# Reading a minibinder interface on an NTF2-family protein

The target is a nuclear transport factor 2 family protein from Actinomycetospora.

Target sequence: MTVTVSTDHPNLVRLRGALEALAGGDVEPTVALMHPDVVMINDIGAGPWRELRGRDAVLGFWFAFGGFFAGTFGQEILAGWGFDDGVVLLVHERGEVNGAVFDNRAIYQALLGPDGRMTELRTMDMDRAGIETFWGCALARR

Starting binder, the first baseline: MRRRRNRSLFDNLRNVAKFVSLIAEYADKILDLMDETDDMEKVVEEVAEEARKKLEEEGDDLTEEEIDMMTKIVKLFVIFLFEIRRRQRRR

Predicted structure:
């Protein structure tokens, strides 16, 4: 088995392109890249967000998260690696809710099935203390 | 003629925009209700009922199935916020 790990691997280019299109308002490449039965597993998720099954659930939480931030949430791909059956991204995520700042680096690990569509997305948050501070502030009683 | 069983709720920009706007509009209300009570089911039901009414009023181009699904996702998001708060209060 030969594994190609590079910044220009076709799988990386396709996923990066889909995410860039999404950032510009074109959701279709991202939807097409997701298997209908995709599973998303969140490292520090809670309740129903810990494990999401199905494309509508995964996208729904992503867009609910975006809506909660009222348009202030953004992400920048800092690095990416492509493999024959997957993609790994390092992403900087930032946003603001009621004066609380979300500022996190996350690793997104996407596994691709035989048809090239994402069957699993795992996220690992690197700045856990900051995320805990954010939620503590964002959900504090007023 | 359209079959919607295996299509994503979010495979068109209009549905994405409506859902994002719904959450953005209701974010402060959700937080205010969470401040008033720890009764998760009560908050989930109240937010879901208001969200559904809003979608029905503004959603001439949304099917009943789409409204049902958007409402279900709203419920899950409120539950997520309560679980995050519960985790925060235990630390």
């Amino acid at each position: 088995m030969t594994v190609t790990v590079s910044t220009d691997h076709p799988n990386l280019v396709r996923l990066r392109g889909a995410l860039e299109a999404l950032a510009g308002g074109d959701v279709e490449p991202t939807v097409a890249l997701m298997h209908p039965d995709v599973v998303m597993i969140n490292d520090i998720g809670a309740g129903p967000w810990r494990e999401l099954r199905g494309r509508d659930a995964v996208l729904g939480f992503w867009f609910a998260f975006g809506g909660f931030f009222a348009g202030t949430f953004g992400q920048e791909i800092l690095a990416g690696w492509g493999f024959d059956d997957g993609v790994v991204l390092l992403v900087h995520e930032r946003g603001e809710v009621n004066g609380a700042v979300f500022d996190n680096r996350a690793i997104y690990q996407a596994l691709l099935g035989p048809d090239g569509r994402m069957t699993e997305l795992r996220t690992m948050d690197m700045d856990r203390a900051g995320i805990e501070t954010f939620w503590g502030c964002a959900l504090a009683r007023r | 003629m359209r079959r919607r069983r295996n299509r994503s709720l979010f495979d068109n920009l209009r549905n994405v925009a409506k859902f994002v706007s719904l959450i953005a509009e209701y974010a402060d209300k959700i937080l205010d209700l969470m401040d008033e009570t720890d009764d998760m089911e009560k908050v989930v039901e109240e937010v879901a009922e208001e969200a559904r009414k809003k979608l029905e009023e503004e959603g001439d181009d949304l099917t009943e199935e789409e409204i049902d699904m958007m409402t279900k996702i709203v419920k899950l998001f409120v539950i997520f916020l309560f679980e995050i708060r519960r985790r925060q209060r235990r630390r």

The structures here, and the verdicts on which design is better, are all computed rather than measured, so whether any of these designs really binds is unknown.

## Helix 3 and the target's tryptophans

Problem: F80 and I84 both sit on the binder's helix 3. What happens when both become leucine, in a mutant carrying F80L and I84L?

Solution: The mutant is a poorer predicted binder, and the baseline stays as it is. In the baseline, F80 packs against the target's A46, W49, F61 and W135; L80 keeps only W49 and F61. I84 touches the target's A46, W135 and L139, while L84 keeps only W135. The binder's F77 also loses its contact with the target's F61. A likely reason is that leucine, smaller than phenylalanine and not aromatic, covers less of this aromatic surface, though the two changes are not separated.

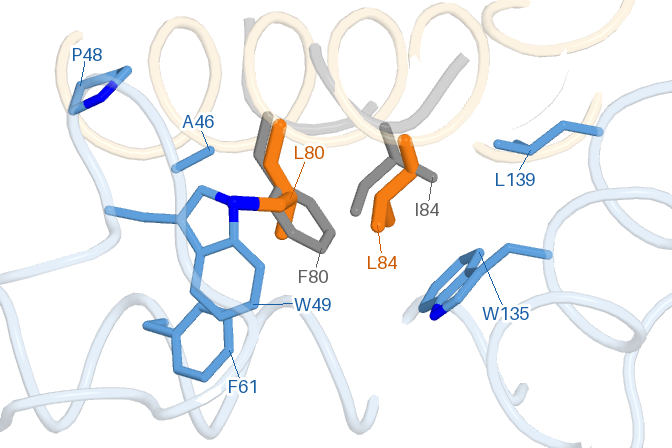
F80L and I84L beside the target's A46, W49, F61, W135 and L139, with the old side chains in gray, the new ones in orange and the target's residues in blue. In every panel, a dashed line is a polar contact in that particular model; the discussion ignores those that don't recur across predictions.

Problem: The next mutant spreads its changes out: L9P in the N-terminal loop, L31A on helix 1 and R89A on helix 3. Can the interface absorb all three?

Solution: It underperforms the baseline in silico by a wide margin, and none of the three is kept. The model no longer places the binder reliably on the target, so there are no new contacts to compare. In the baseline, L9 makes a backbone H-bond to the target's D56, and L31 packs on the target's F68, L139 and R142; R89 has no lasting contact. Alanine offers much less greasy surface than leucine, which may weaken the helix 1 side, but the share of each change is unknown.

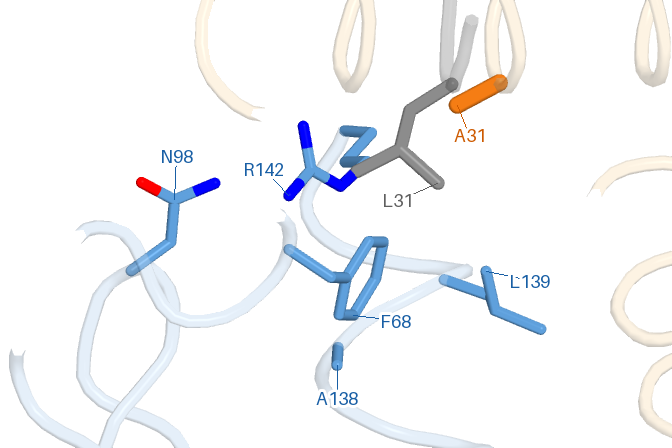
L31A on helix 1, drawn with the target's F68, A138, L139 and R142.

Problem: A24T lies on helix 1, while I79A and F80Y are neighbors on helix 3. What does this set do, with one residue made polar, one trimmed and one given a hydroxyl group?

Solution: This mutant is a better predicted binder, so T24, A79 and Y80 all enter the baseline. A24 only packs on the target's G67; the side chain of T24 H-bonds to the backbone of G67 and also touches the target's A70. A79 exchanges I79's contact with the target's P48 for one with W49. Y80 keeps W49, F61 and W135, gives up A46, and adds I44 and F65. Elsewhere, the binder's M69 gains the target's D56 and R91 loses E132. Tyrosine keeps the aromatic ring of phenylalanine, which probably suits this site, but the gain belongs to the set as a whole.

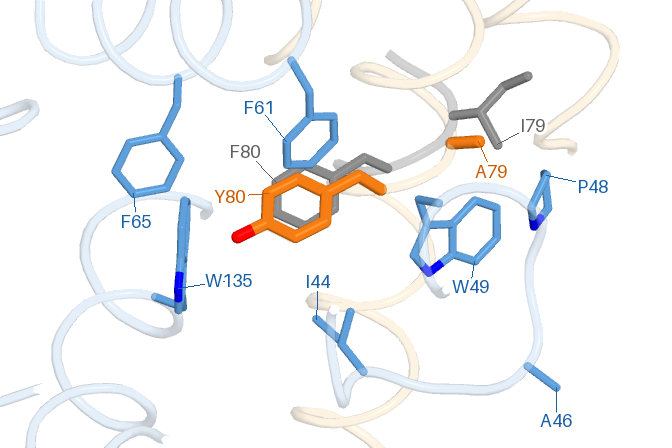
F80Y and I79A on helix 3, with the target's I44, P48, W49, F61, F65 and W135.

Problem: What if three packed positions grow larger? This mutant carries A27L on helix 1, with A79F and I84Y on helix 3.

Solution: It is a far poorer predicted binder, and the baseline is unchanged. The contacts alone do not show why. L27 still packs on the target's F68, F79 touches P48 as well as W49, and Y84 trades L139 for I131 and E132 while keeping W135. The binder's R87 even gains a salt bridge with the target's E132. On the other side of the ledger, V20 loses the target's F63 and Q88 loses W135. One possibility is that the added bulk fits poorly between the two surfaces.

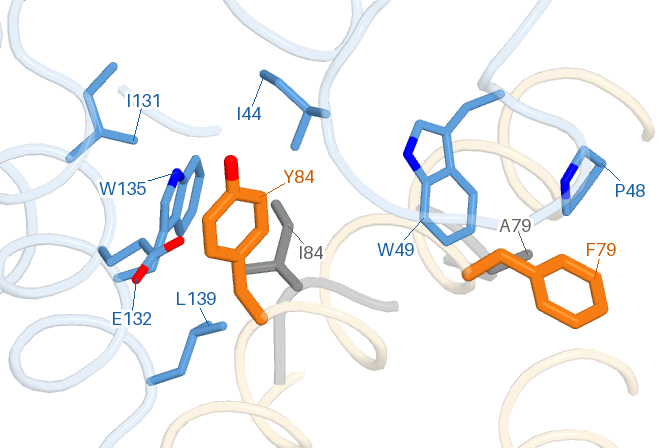
I84Y and A79F on helix 3, with the target's P48, W49, I131, E132, W135 and L139.

## Helix 1 by the target's G60, and the E132 edge

Problem: F19 sits on helix 1 and I84 on helix 3. Does the interface hold when F19L removes a ring and I84T brings in a small polar side chain?

Solution: The mutant outperforms the baseline in silico, and L19 and T84 are carried forward. The local contacts do not obviously predict this: F19 packs on the target's G60, F63 and A64, whereas L19 keeps only G60. T84 holds the same W135 and L139 that I84 touches. The gains lie elsewhere, as R87 forms a salt bridge with the target's E132, Q88 H-bonds to E132, and F10 reaches D56. Y80 loses F65. The new charged and polar contacts with E132 may help, but neither change can be credited alone.

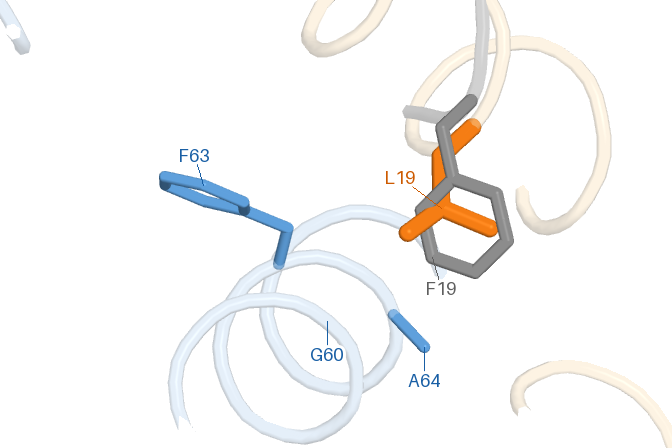
F19L on helix 1, with the target's G60, F63 and A64.

Problem: L13P falls near the start of helix 1, Q88L near the end of helix 3, and R91K at the last residue of the chain. How does this mixed mutant compare?

Solution: It performs about the same as the baseline in silico, so the baseline stays. L13 has only marginal contact with the target's G25 and V27, and P13 only with V27. L88 loses Q88's H-bond to the target's E132 and its packing on G136, but still packs on E132 and W135. K91 retains both the packing and the salt bridge that R91 makes with E132, plausibly because lysine carries the same positive charge.

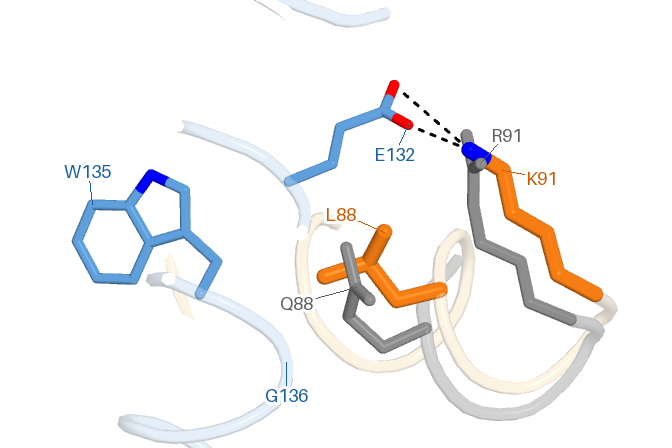
Q88L and R91K at the end of the binder, with the target's E132, W135 and G136.

## The binder's F77 and the target's phenylalanines

Problem: F77 lies midway along helix 3, with R87 further on and R91 at the chain's end. What follows from F77L, R87Q and R91M together?

Solution: The result is a far poorer predicted binder, and the baseline stands. The mutant has no reliable predicted placement, so only the old contacts can be read. F77 packs on the target's F61, A64, F65 and F68, and R87 and R91 each form a salt bridge with E132. Glutamine and methionine carry no charge, so neither can form that salt bridge. This may contribute, alongside the loss of the aromatic ring at F77.

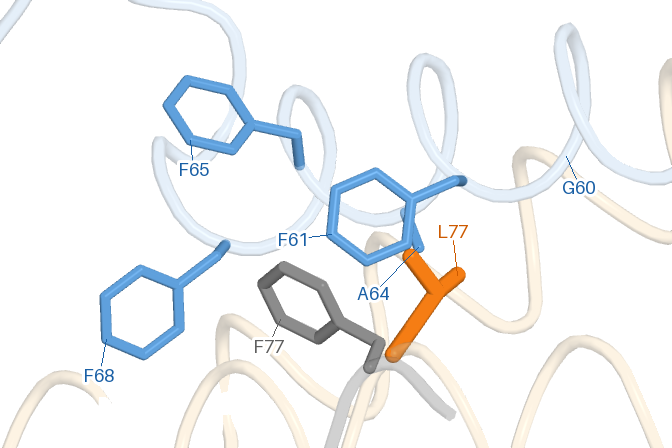
F77L laid onto the earlier design's pose, with the target's F61, A64, F65 and F68.

Problem: F77L appears again, now with L19Q and A27V on helix 1. Does different company change the picture?

Solution: This mutant also underperforms by a wide margin in silico and is not kept. Again the model finds no dependable placement. The baseline's L19 packs on the target's G60, A27 on F68, and F77 on F61, A64, F65 and F68. F77L is shared with the previous mutant, which fits the idea that leucine is a weak substitute for the ring here, but the other changes prevent a firm conclusion.

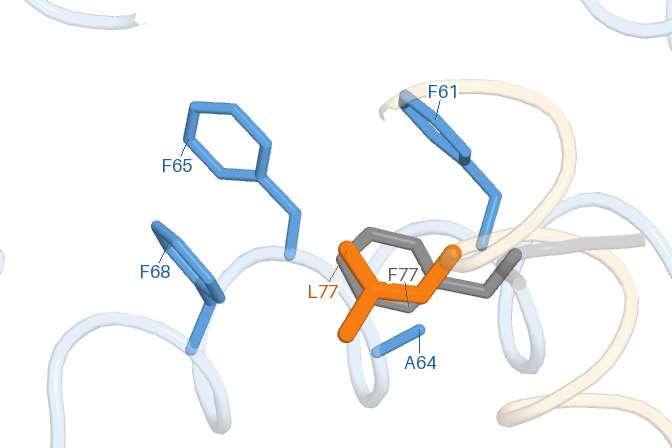
F77L on helix 3, with the target's F61, A64, F65 and F68.

Problem: S8R puts a long, charged side chain in the N-terminal loop, and A79L enlarges a small residue on helix 3. Where does the binder settle?

Solution: It settles in a shifted pose and is a far poorer predicted binder; the baseline remains. S8 packs on the target's R55 and H-bonds to D56, but R8 has no lasting contact. A79's packing on W49 is likewise gone in L79. The backbone H-bonds from N6 to R55 and from L9 to D56 disappear, as does L31's contact with L139. Both new side chains are much larger than the old ones, which may be what the original pose cannot accommodate.

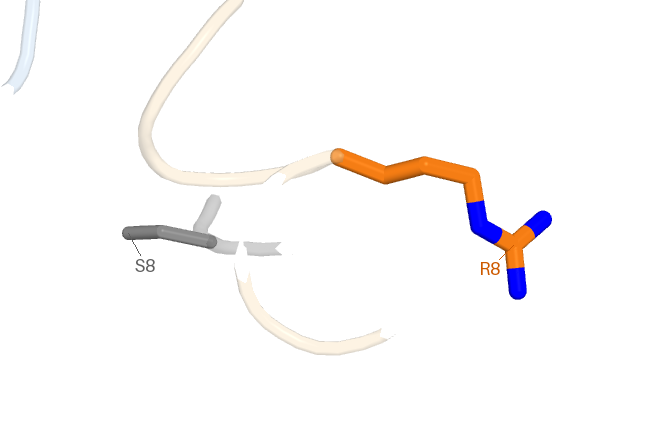
S8R with the old binder laid onto the new pose, where no target residue is close enough to be drawn.

Problem: Two conservative changes on helix 1 come next, R14K and I23V. Is either site sensitive to such small differences?

Solution: Together they leave the prediction about level with the baseline, which is retained. Neither R14 nor K14 has a lasting contact with the target. I23 packs on the target's A64, G67 and F68, and V23 packs on the same three. Valine is only slightly smaller than isoleucine and equally greasy, which probably explains why so little changes.

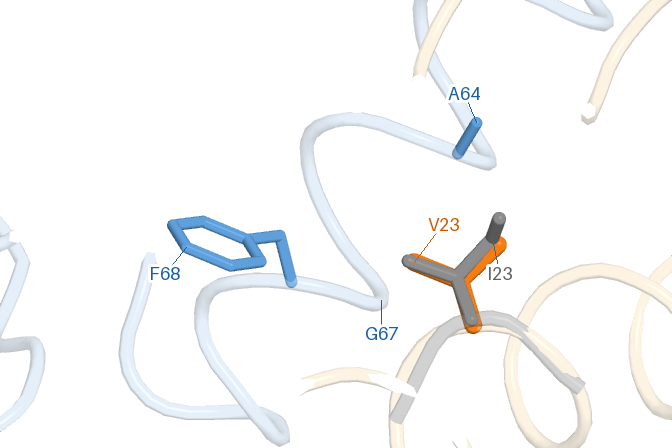
I23V on helix 1, with the target's A64, G67 and F68.

Problem: L19K places a positive charge on helix 1, and E83Q removes a negative one from helix 3. What is the combined effect?

Solution: The mutant is a far poorer predicted binder, so L19 and E83 stay. No trustworthy placement is predicted for it. In the baseline, L19 packs on the target's G60 and E83 packs on W49. Lysine's charge seems a poor match for a position that makes only nonpolar contact, though E83Q may matter too.

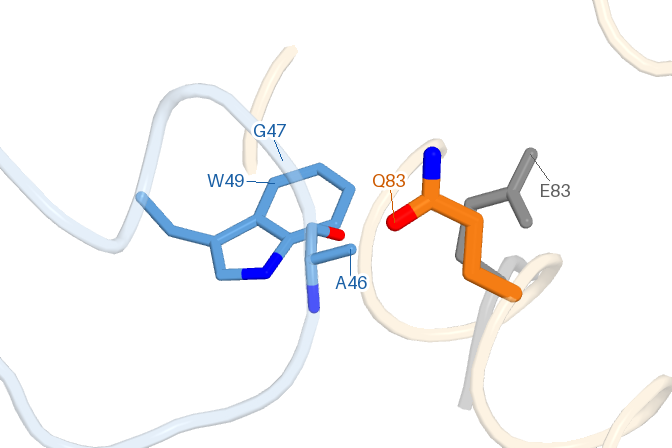
E83Q laid onto the earlier design's pose, with the target's A46, G47 and W49.

## The N-terminal loop and the target's R142 end

Problem: R7Y and F10T alter the N-terminal loop, while D35W sits at the far end of helix 1. Can new polar contacts stand in for old packing?

Solution: Not in this combination, which underperforms the baseline by a wide margin in silico and is dropped. F10 packs on the target's D56, L59, G60 and F63. T10 keeps L59, adds V31 and R55, and gains H-bonds to R55 and D56, but loses G60 and F63. D35 H-bonds to R141 through its backbone and to the backbone of R142 through its side chain; W35 only packs, on A140 and R141. Y7, like R7, is marginal. N6 also loses its backbone H-bond to R55. Threonine's small side chain probably cannot replace the greasy surface of phenylalanine.

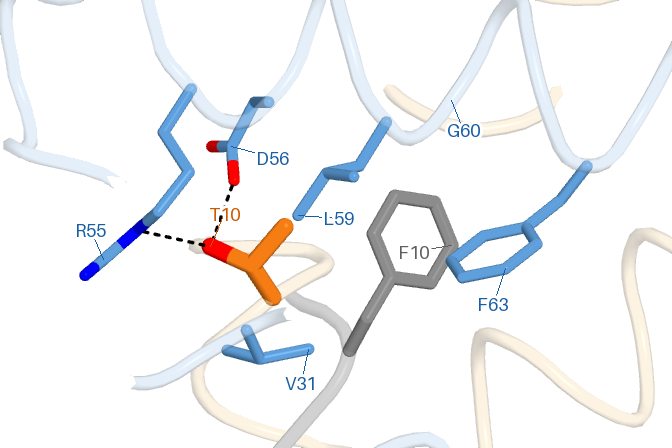
F10T in the N-terminal loop, with the target's V31, R55, D56, L59, G60 and F63.

Problem: L31W enlarges a greasy residue on helix 1, and R91N shortens and neutralizes the last residue. What does the mutant gain or lose?

Solution: It is a far poorer predicted binder, and the baseline is kept. W31 gains contact with the target's F68 and A138 and holds L139, but loses R142. N91 has no lasting contact, so R91's packing and salt bridge with E132 are gone; asparagine has no charge to restore the latter. A27 loses F68, and D35 no longer packs on R141. The extra tryptophan contacts evidently do not rescue the prediction.

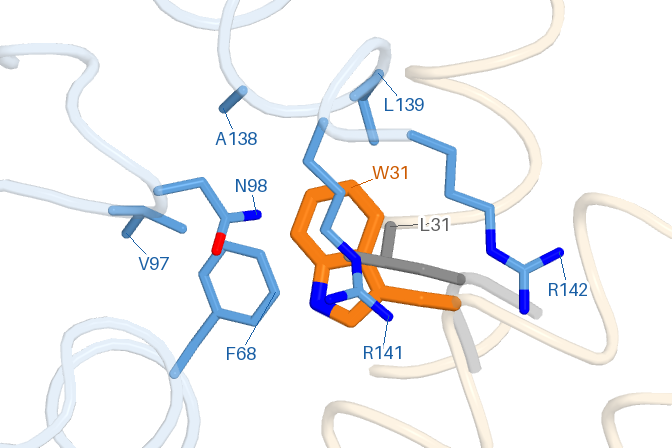
L31W on helix 1, with the target's F68, A138, L139 and R142.

Problem: L9F is in the N-terminal loop, D28W on helix 1 and E83D on helix 3. Which contacts survive?

Solution: Several do, yet the mutant is a far poorer predicted binder and is not carried forward. F9 keeps the backbone H-bond to the target's D56, and D83 still packs on W49. D28, however, has a salt bridge with R142 that W28 lacks; tryptophan packs on R142 and N98 instead. R87 also loses its salt bridge with E132, and Q88 replaces its H-bond to E132 with packing. Losing a negative charge beside R142 is a plausible part of the cause.

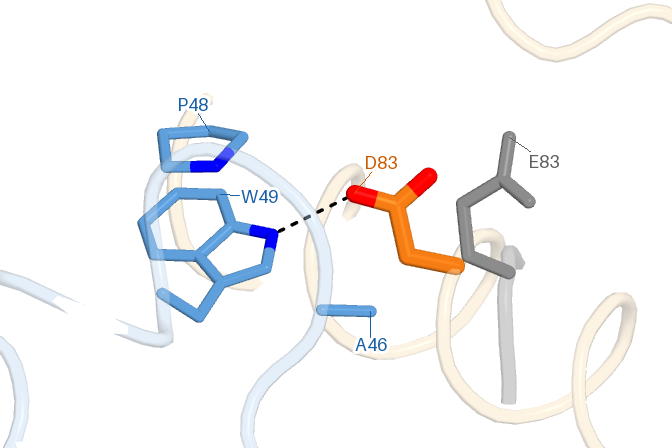
E83D on helix 3, with the target's A46, P48 and W49.

Problem: What if the N-terminal loop receives two more positive charges, through N6R and F10R?

Solution: The mutant underperforms in silico by a wide margin, leaving the baseline in place. Neither R6 nor R10 has a lasting contact. That removes N6's backbone H-bond to the target's R55 and all of F10's packing on D56, L59, G60 and F63. The H-bonds of S8 and L9 to D56 vanish too, although R7 gains a salt bridge with D56. Charged arginine is probably a poor replacement for F10 against such a largely greasy patch.

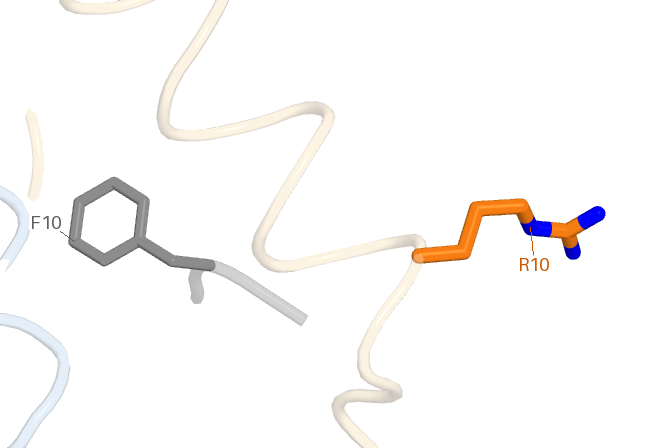
F10R with the old binder laid onto the new pose, where no target residue is close enough to be drawn.

## The middle of helix 3 again

Problem: F77I tries a branched greasy residue at F77, accompanied by L31H on helix 1. Is greasiness enough?

Solution: The pair is a far poorer predicted binder, and both original residues stay. No reliable placement emerges. The baseline's F77 packs on the target's F61, A64, F65 and F68, and L31 packs on L139 and R142. Isoleucine is greasy but has no ring, which may count against it among these phenylalanines; L31H could also contribute.

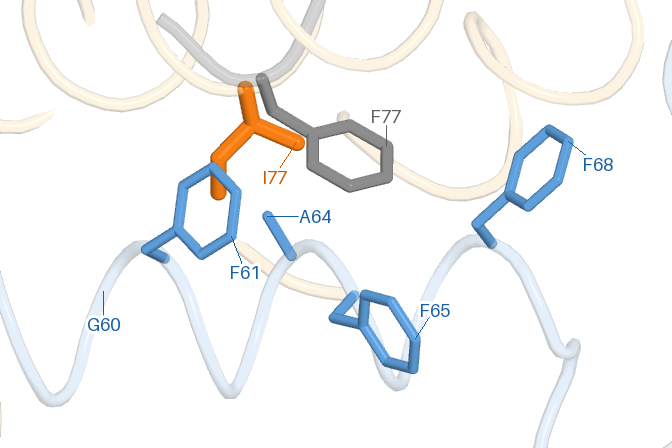
F77I laid onto the earlier design's pose, with the target's F61, A64, F65 and F68.

Problem: The last mutant combines D11F in the N-terminal loop with Y80M and E83K on helix 3. Can a flexible greasy chain replace the tyrosine?

Solution: This mutant, too, is a far poorer predicted binder, so the baseline is final. Its placement on the target is not predicted with confidence. Y80 packs on the target's I44, W49, F61 and W135, E83 packs on W49, and D11 has only marginal contact with V31. Methionine lacks tyrosine's ring, a plausible handicap here, but E83K also reverses a charge and the effects cannot be separated.

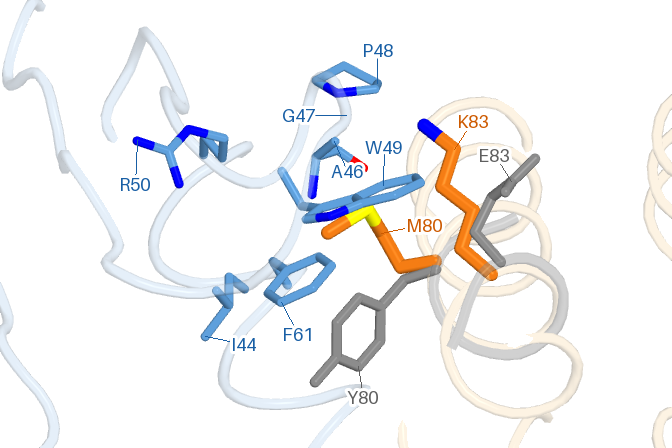
Y80M and E83K laid onto the earlier design's pose, with the target's I44, A46, W49 and F61.

The best design therefore carries F19L, A24T, I79A, F80Y and I84T, and is a far better predicted binder than the start.

Final binder: MRRRRNRSLFDNLRNVAKLVSLITEYADKILDLMDETDDMEKVVEEVAEEARKKLEEEGDDLTEEEIDMMTKIVKLFVAYLFETRRRQRRR

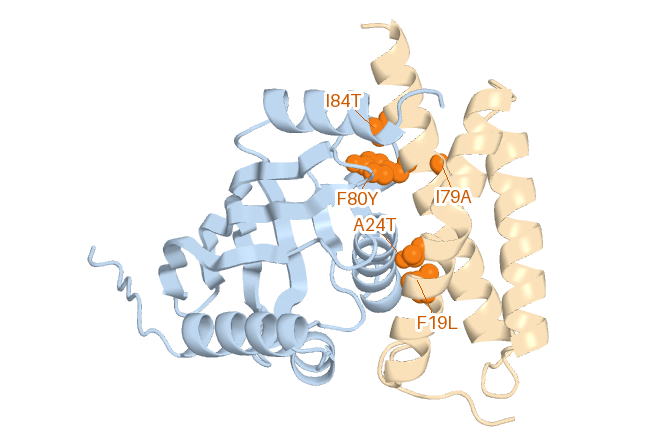
The whole final complex, with the target in pale blue, the binder in pale orange and the side chains that differ from the start as orange spheres.

## What this target wants from a binder

The predictions favor aromatic side chains at two helix 3 positions. F77 faces the target's F61, A64, F65 and F68, and every mutant with leucine or isoleucine there does far worse. At position 80, tyrosine is in the best design, while leucine and methionine appear only in poorer ones. Nearby, small residues look safest: A79 and T84 belong to improved mutants, and larger replacements do not.

On helix 1, L19 suits the patch by the target's G60, whereas glutamine and lysine there accompany large losses. Position 23 accepts isoleucine or valine. T24 adds a side-chain H-bond to the backbone of G67. L31 is best left alone, since alanine, tryptophan and histidine all come with large losses. D28 and D35 supply negative charge near the target's R141 and R142.

In the N-terminal loop, F10 provides greasy packing, while N6, S8 and L9 H-bond to the target's R55 and D56. At the other end, positive charge at positions 87 and 91 matches the target's E132; lysine serves as well as arginine at 91.

What to avoid, then, is ringless side chains at F77 and Y80, extra bulk at A79, and charge at L19 or F10. Nearly all these changes were made in combination, so each lesson is a leaning of the predictions, not an isolated effect.